The target is the gamma-butyrobetaine hydroxylase-like N-terminal domain-containing protein of Methylacidiphilum caldifontis.

Target sequence: MIFPRHVDIVGHYLAIQWNDQSESLILLEKLRKNCPCALCQGESTILTQKKAPSLSYSPQSMELKETRIVGSYGLQCFWADGHQTGIYPFSLLYELGKENS

Starting binder, a nanobody numbered sequentially along its chain: QVQLQESGGGLVQAGGSLRLSCAASGTISRLLSDGWYRQAPGKEREFVAAIYREGVTNYADSVKGRFTISRDNAKNTVYLQMNSLKPEDTAVYYCAVTDFSFSRFKPSTYWGQGTQVTVSS

Backbone model:
């Protein structure tokens, strides 16, 4: 079972040291664009606004303010634009980090 | 630990081009980004362009379409190609490199000494 031992925000990256001693650096832009919540996935769930099928990104939507471990399975990310609905499973974070080892 | 050597600055007429180079030497653990910043007299240093380890680039609005950042990983050198130069591009240009160490779990940012770019009208 993969879980993080150390997580920190480092400039434009999320840095993770895993329990298997592997290391990940995930660009915050990539992290934000891979947010697993329904709104960020651009699903066809119709909000009252028909013209907003996905979020427009701003510099603040790419600025990560805080992370929080949720249970034993995921990391919640709190962005400067107020977005906080994404809970990233550790397996997703591990896969996102593989391309930059 | 990381030393940066900038080159390519100078005097150029408006509409001209310059290519800045920044060669990094020393020990890099995990490169996070290379960037260019500039400072005109009496102004604060401002962001110009960055390239991240994944090859993603970012530009200030004032230089988009005219400037191109690139990196030669074999030479540990980052370039800024500046085309269609304007008098308002006149500034000292600084190279910056951010490195990260998992053993210390700490980033470090290193700056060059700056190179003057002067664009005459």
């Amino acid at each position: 079972m993969i879980f993080p031992r150390h997580v920190d925000i480092v400039g434009h990256y999320l840095a993770i040291q895993w329990n298997d001693q592997s290391e990940s650096l995930i660009l915050l832009e990539k992290l934000r664009k891979n947010c697993p919540c329904a709104l960020c996935q651009g699903e066809s769930t119709i909000l009252t606004q028909k013209k907003a099928p996905s979020l427009s990104y701003s510099p603040q939507s790419m600025e990560l303010k805080e992370t929080r471990i949720v249970g034993s399975y995921g990391l919640q990310c709190f962005w400067a634009d107020g977005h906080q609905t994404g809970i990233y499973p550790f397996s997703l974070l591990y896969e996102l980090g593989k391309e930059n080892s | 630990q990381v030393q940066l050597q900038e080159s390519g600055g100078g005097l150029v007429q408006a509409g001209g081009s310059l290519r800045l180079s920044c060669a990094a030497s020393g020990t890099i653990s995990r490169l996070l980004s290379d960037g260019w910043y500039r400072q005109a007299p009496g102004k604060e240093r401002e962001f110009v362009a960055a390239i991240y380890r994944e090859g993603v680039t970012n530009y200030a609005d004032s230089v988009k379409g005219r400037f191109t950042i690139s990196r030669d990983n074999a030479k540990n050198t980052v370039y800024l190609q500046m085309n269609s130069l304007k008098p308002e591009d006149t500034a000292v240009y600084y190279c910056a490199v951010t490195d990260f160490s998992f053993s210390r779990f700490k980033p470090s940012t290193y700056w060059g000494q700056g190179t003057q770019v002067t664009v005459s009208s």

All structures and binding outcomes described here are computational predictions, and none has been measured.

## Trial 1: Positions 54 and 102

The p.Glu54Pro/p.Phe102Leu variant appears to have far lower predicted affinity than the starting design, which is the first incumbent. Before mutation, Glu54 in the binder's CDR2 loop hydrogen-bonds to target Tyr13, while Phe102 in CDR3 rests against target Ala15, Glu23 and Leu25. Proline cannot make that side-chain bond, and leucine offers less surface than phenylalanine. Either could matter, but the variant cannot be placed reliably on the target.

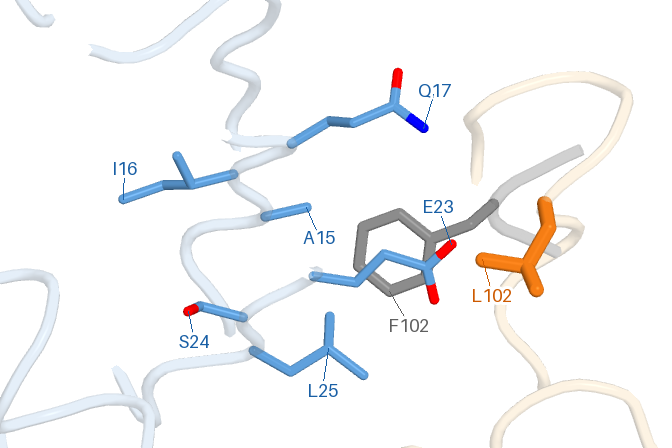
The p.Phe102Leu mutation is overlaid on the earlier pose, with the old side chain gray, the new one orange, and target residues including Ala15, Glu23 and Leu25 blue. These views use one predicted model apiece and draw its polar contacts as dashes; a bond that most other predictions lack is treated as absent in the text.

## Trial 2: Positions 32 and 105

When p.Leu32Met/p.Phe105Ser enters the binder, predicted affinity falls sharply. In the incumbent, CDR1 residue Leu32 touches target Tyr13 and Leu25, and its backbone hydrogen-bonds to Tyr13. Phe105 in CDR3 covers target His6, Asp8 and Ala15. Methionine is more flexible than leucine and serine much smaller than phenylalanine, so both sites may fit less snugly. No dependable model of the complex emerges.

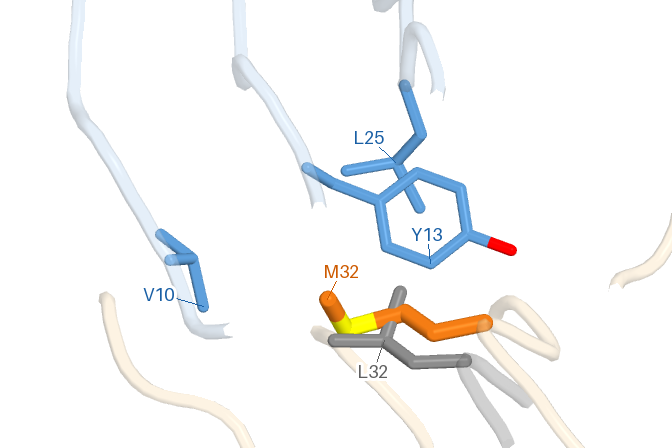
The p.Leu32Met mutation is shown with target Val10, Tyr13 and Leu25.

## Trial 3: Positions 32 and 100

In silico, the affinity of p.Leu32Ser/p.Phe100Tyr declines steeply relative to the incumbent. Phe100 in CDR3 normally lies on target Val10, Ala15 and Leu25, a nonpolar patch beside the Leu32 site. Both mutations bring a hydroxyl to this area, where burying one without a partner would be costly. That explanation is tentative, because the variant's binding geometry is uncertain.

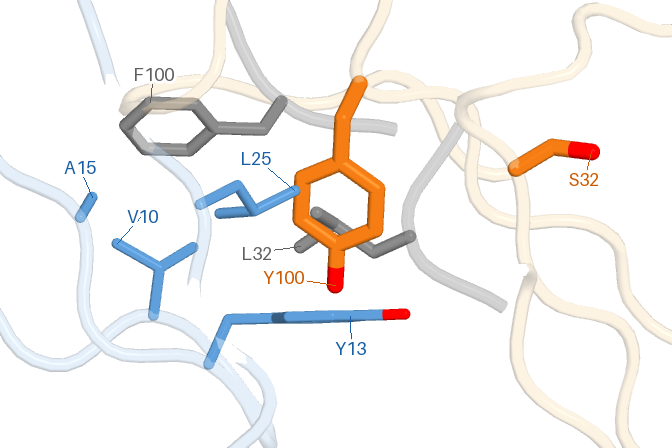
The p.Leu32Ser/p.Phe100Tyr mutations appear beside target Val10, Tyr13, Ala15 and Leu25.

## Trial 4: Position 107

The p.Pro107Gly mutation leaves predicted binding essentially where it was. Proline at this CDR3 position leans on target Val10, which glycine only grazes. Binder Phe105 gains contact with target Gln17, while Phe100 loses target Leu25 and Phe102 loses target Ala15. The proline ring seems dispensable, but removing it brings no advantage, so the starting design stays.

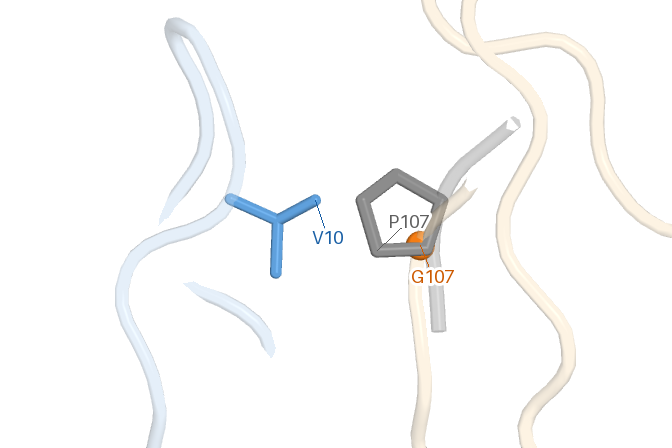
The p.Pro107Gly mutation is drawn next to target Val10.

## Trial 5: Position 105

With p.Phe105Arg, predicted binding improves greatly. Phenylalanine merely lies against target His6, Asp8 and Ala15. Arginine gives up Ala15 but stays against His6, hydrogen-bonds to it, and forms a salt bridge with Asp8. Its long, positively charged side chain probably suits this polar, acidic part of the strand better than a nonpolar ring does. Nearby, binder Phe102 gains target Ile16 and Phe100 loses target Leu25. This variant becomes the incumbent.

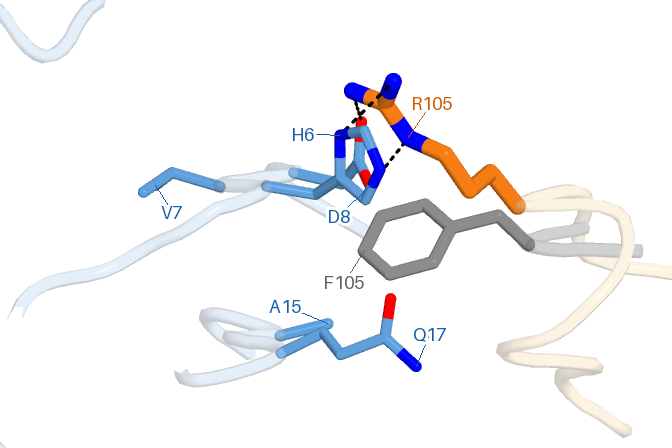
The p.Phe105Arg mutation is shown with target His6, Asp8, Ala15 and Gln17.

## Trial 6: Positions 52 and 100

Affinity is predicted to be much lower for p.Tyr52Leu/p.Phe100Val than for the incumbent. Tyr52 in CDR2 spans target His12, Tyr13 and Leu27 and hydrogen-bonds to His12, while Phe100 covers target Val10 and Ala15. The replacements are hydrophobic but smaller, and may leave these surfaces poorly covered. The variant has no trustworthy pose in which to check this.

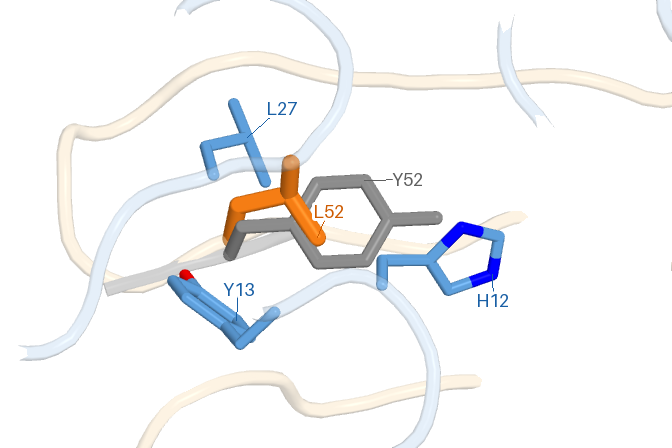
The p.Tyr52Leu mutation is overlaid on the earlier pose near target His12, Tyr13 and Leu27.

## Trial 7: Positions 30 and 105

Introducing p.Arg30His/p.Arg105Phe brings a large fall in computed affinity. In CDR1, histidine keeps Arg30's contact with target Leu25 but loses its salt bridge to Glu23. Phenylalanine at 105 returns to target His6, Asp8 and Ala15 without arginine's polar bonds, and binder Phe102 loses target Ile16. The reversal undoes a known gain, so the cost of His30 alone is unclear.

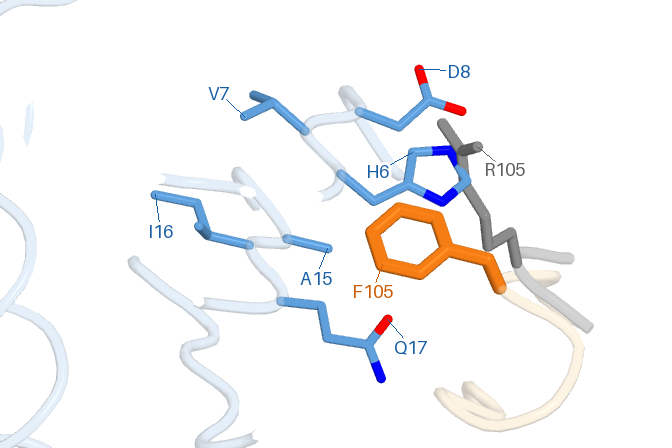
The p.Arg105Phe mutation appears with target His6, Asp8, Ala15 and Ile16.

## Trial 8: Positions 29 and 107

In silico, the affinity of p.Ser29Tyr/p.His107Pro's counterpart, p.Ser29Tyr/p.Pro107His, improves over the incumbent. Neither serine nor tyrosine at CDR1 position 29 makes lasting contact with the target. Histidine at 107 touches target Val10, as proline did, and binder Phe100 gains contact with target Asp8. These modest shifts do not clearly explain the improvement or identify which mutation causes it. Both are carried forward.

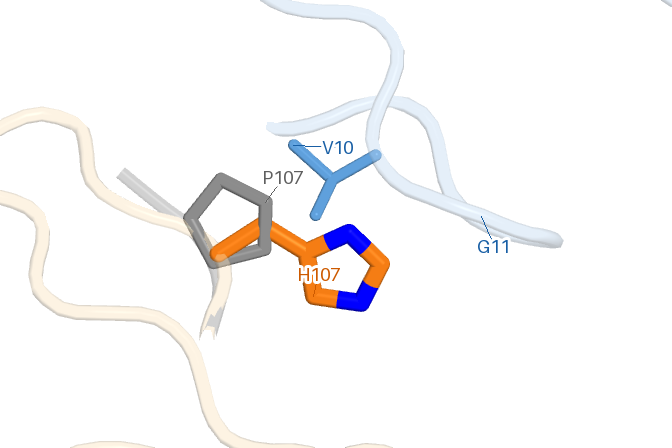
The p.Pro107His mutation is drawn beside target Val10 and Gly11.

## Trial 9: Position 32

The p.Leu32Val mutation pushes predicted binding far downward. In the current incumbent, Leu32 reaches target Val10 as well as Tyr13 and Leu25. Valine retains the latter contacts but loses Val10 and the backbone hydrogen bond to Tyr13. It is shorter and branches closer to the main chain, which may both limit its reach and disturb the backbone's position.

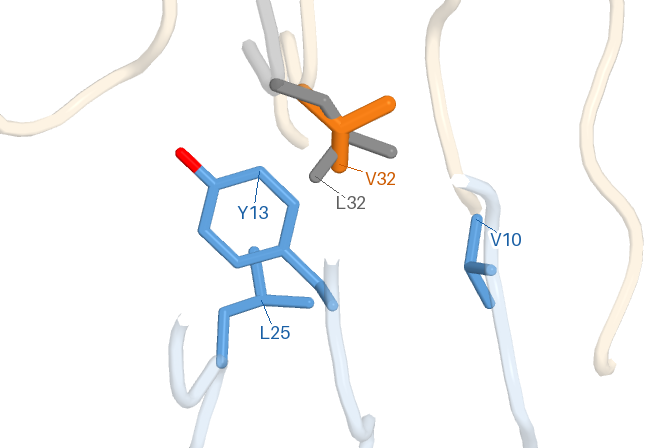
The p.Leu32Val mutation is shown among target Val10, Tyr13 and Leu25.

## Trial 10: Position 105

With p.Arg105Phe alone, predicted binding weakens greatly, and the complex can no longer be modelled with assurance. Phenylalanine can supply neither the hydrogen bond to target His6 nor the salt bridge to Asp8. The exchange has now been isolated in both directions, and each comparison favors arginine.

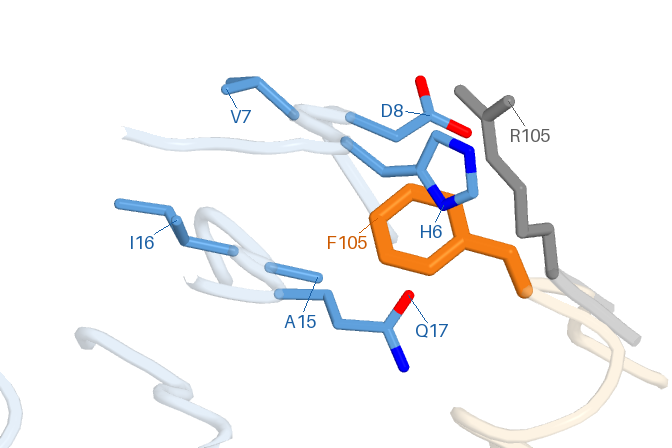
The p.Arg105Phe mutation is seen near target His6, Val7, Asp8 and Ala15.

## Trial 11: Positions 52 and 105

The p.Tyr52Arg/p.Arg105Gln variant appears to bind far more weakly than the incumbent in the prediction. Arg52 hydrogen-bonds to target His12 but abandons tyrosine's contacts with Tyr13 and Leu27. Neutral Gln105 still touches target His6, without the hydrogen bond or the Asp8 salt bridge.

Although binder Glu54 gains target Leu27, Val56 loses it, Phe100 loses target Asp8, and Leu32 loses its backbone bond to target Tyr13. The new polar contact evidently cannot offset such widespread losses.

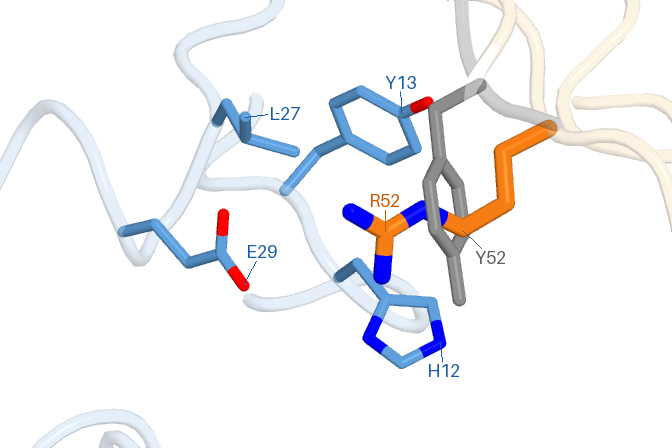
The p.Tyr52Arg mutation appears with target His12, Tyr13, Leu27 and Glu29.

## Trial 12: Positions 52 and 105

When the binder carries p.Tyr52Gly/p.Arg105Ile, its expected affinity drops sharply. Glycine removes the ring that covers target His12, Tyr13 and Leu27, and isoleucine has no polar group to offer target His6 or Asp8. Both losses are plausible causes, though the variant's placement is too uncertain to reveal new contacts.

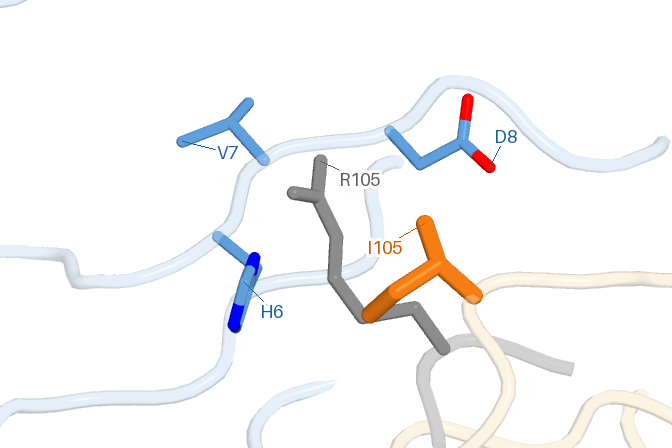
The p.Arg105Ile mutation is drawn with target His6, Val7 and Asp8.

## Trial 13: Positions 54 and 98

The computed affinity of p.Glu54Gln/p.Thr98Ser improves on that of the incumbent. Glu54 is bonded to target Tyr13, whereas Gln54 lies against target Glu99 and hydrogen-bonds to its backbone. Replacing a negative charge with an amide may ease the approach to this acidic residue. Binder position 98, in CDR3, has no persistent target contact before or after, but an indirect contribution cannot be excluded. Both mutations join the incumbent.

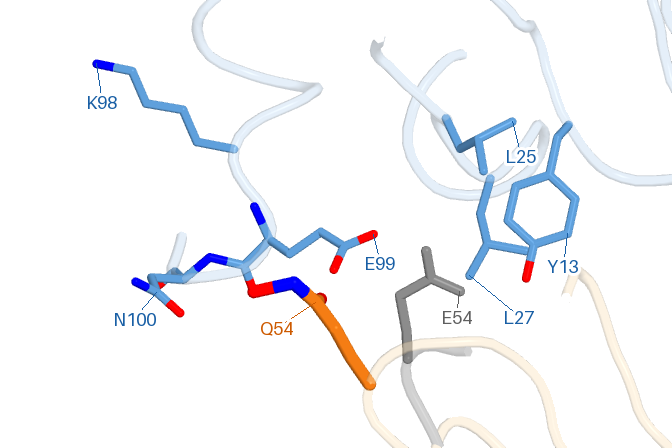
The p.Glu54Gln mutation is shown near target Tyr13, Lys98, Glu99 and Asn100.

## Trial 14: Positions 100 and 102

The p.Phe100Leu/p.Phe102Tyr pair drives predicted binding steeply downward. In the incumbent, Phe100 covers target Asp8, Val10 and Ala15, and Phe102 covers target Ala15, Ile16, Glu23 and Leu25. Shrinking one side chain and adding a hydroxyl to the other may spoil their joint fit across the strands. The modelling yields no convincing bound arrangement.

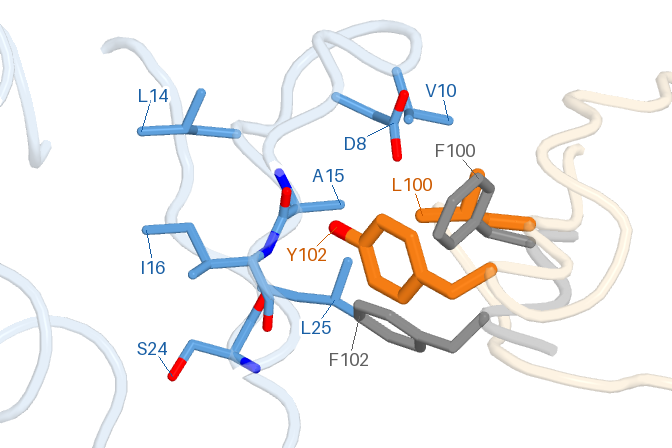
The p.Phe100Leu/p.Phe102Tyr mutations are overlaid on the earlier pose beside target Asp8, Val10, Ala15, Ile16 and Leu25.

## Trial 15: Positions 52 and 100

With p.Tyr52Gly/p.Phe100Val, modelled binding weakens severely, and the binder's position is again unresolved. The variant lacks both the ring over target His12, Tyr13 and Leu27 and the ring over target Asp8, Val10 and Ala15. Lost surface coverage is a likely reason, but neither position is tested alone.

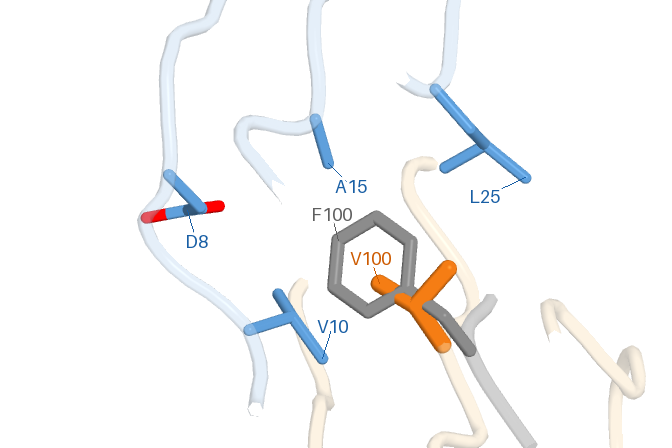
The p.Phe100Val mutation appears with target Asp8, Val10, Ala15 and Leu25.

## Trial 16: Positions 30 and 32

Predicted affinity for p.Arg30Tyr/p.Leu32Ala is far below the incumbent's. Tyr30 keeps contact with target Leu25 but cannot form the Glu23 salt bridge. Ala32 preserves its contact and backbone bond with target Tyr13, yet no longer reaches Val10 or Leu25.

Elsewhere, binder Arg53 trades side-chain contact with target Tyr13 for Glu99, Gln54 bonds to the backbone of target Leu25, and Phe102 loses target Ile16. The rearrangement apparently cannot compensate for the lost charge pairing and hydrophobic contact.

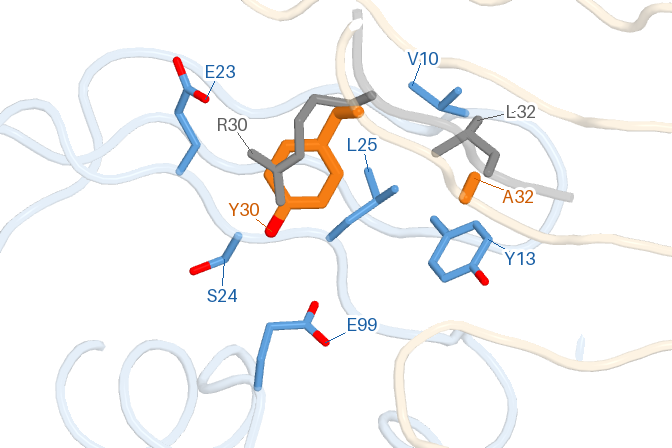
The p.Arg30Tyr/p.Leu32Ala mutations are drawn with target Val10, Tyr13, Glu23 and Leu25.

## Trial 17: Position 32

Putting p.Leu32Ile into the binder lowers its predicted affinity. Isoleucine keeps leucine's contacts with target Val10, Tyr13 and Leu25 but loses the backbone bond to Tyr13. Binder Tyr52 gains a hydrogen bond to target His12, while both Tyr52 and Val56 lose target Leu27. As with valine, branching near the backbone may misalign the loop. Isoleucine's longer reach could explain why its penalty is smaller.

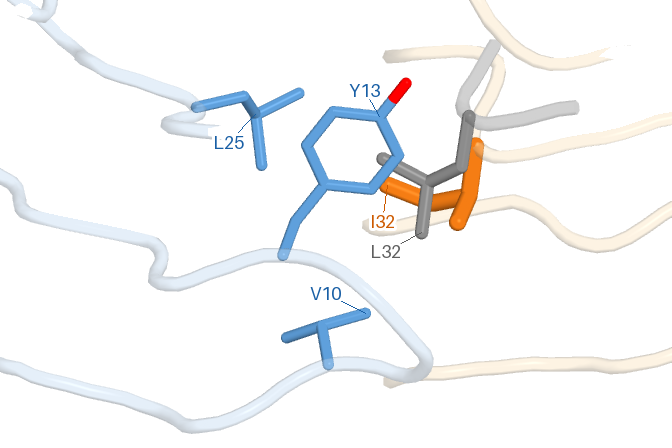
The p.Leu32Ile mutation is shown among target Val10, Tyr13 and Leu25.

## Trial 18: Positions 56 and 102

In silico, the affinity of p.Val56Ile/p.Phe102Tyr declines greatly relative to the incumbent. Ile56 in CDR2 touches target Leu27 just as valine does. Tyr102 keeps target Ala15 and Glu23 and hydrogen-bonds to the backbone of Ser24, but loses Ile16 and Leu25. Trading nonpolar contact for that bond may be unfavorable, although the larger Ile56 could also contribute.

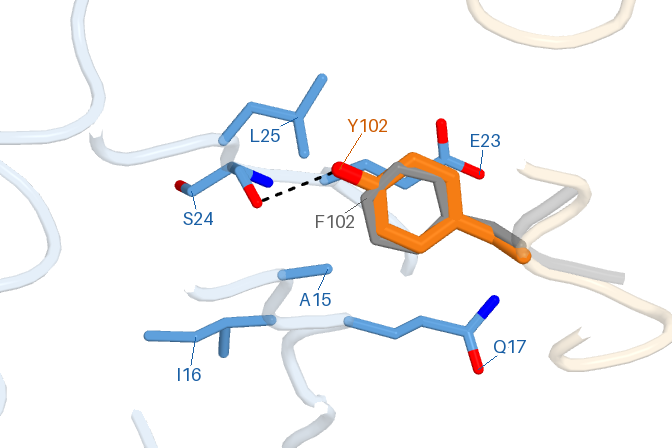
The p.Phe102Tyr mutation appears with target Ala15, Ile16, Glu23, Ser24 and Leu25.

## The resulting design

The best design overall comes from trial 13 and carries p.Ser29Tyr/p.Glu54Gln/p.Thr98Ser/p.Phe105Arg/p.Pro107His. Its interface is modelled with confidence, and it is predicted to bind far better than the starting nanobody.

Final sequence: QVQLQESGGGLVQAGGSLRLSCAASGTIYRLLSDGWYRQAPGKEREFVAAIYRQGVTNYADSVKGRFTISRDNAKNTVYLQMNSLKPEDTAVYYCAVSDFSFSRRKHSTYWGQGTQVTVSS

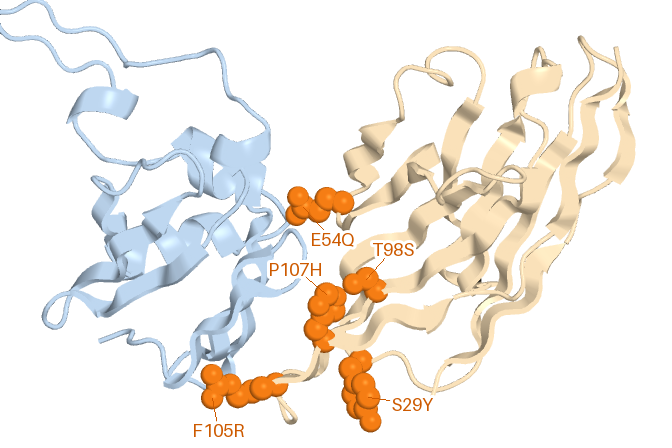
The final complex is shown with the target pale blue, the binder pale orange, and side chains that differ from the start as orange spheres.

The predictions favor a binder that covers the target's nonpolar surface and pairs with the acidic residues around it. The clearest preferences are arginine at binder position 105, engaging target His6 and Asp8, and leucine at 32, fitting against target Val10, Tyr13 and Leu25 while bonding to Tyr13 through its backbone.

On evidence from combined mutations, they also favor keeping binder Phe100 and Phe102 over the strands around target Ala15, Tyr52 across target His12, Tyr13 and Leu27, and Arg30 opposite target Glu23. Neutral Gln54 appears to suit target Glu99, which also forms a salt bridge with the never-mutated binder Arg53. Binder Val56 supplies a small hydrophobic contact to target Leu27, and position 107 tolerates varied residues beside target Val10.

The predictions weigh against removing the positive charges at binder positions 30 and 105, shrinking the interface aromatics, adding hydroxyls to the rings at 100 and 102, or placing a short or beta-branched residue at 32. A new hydrogen bond is unlikely to help if existing close contacts are sacrificed to make it.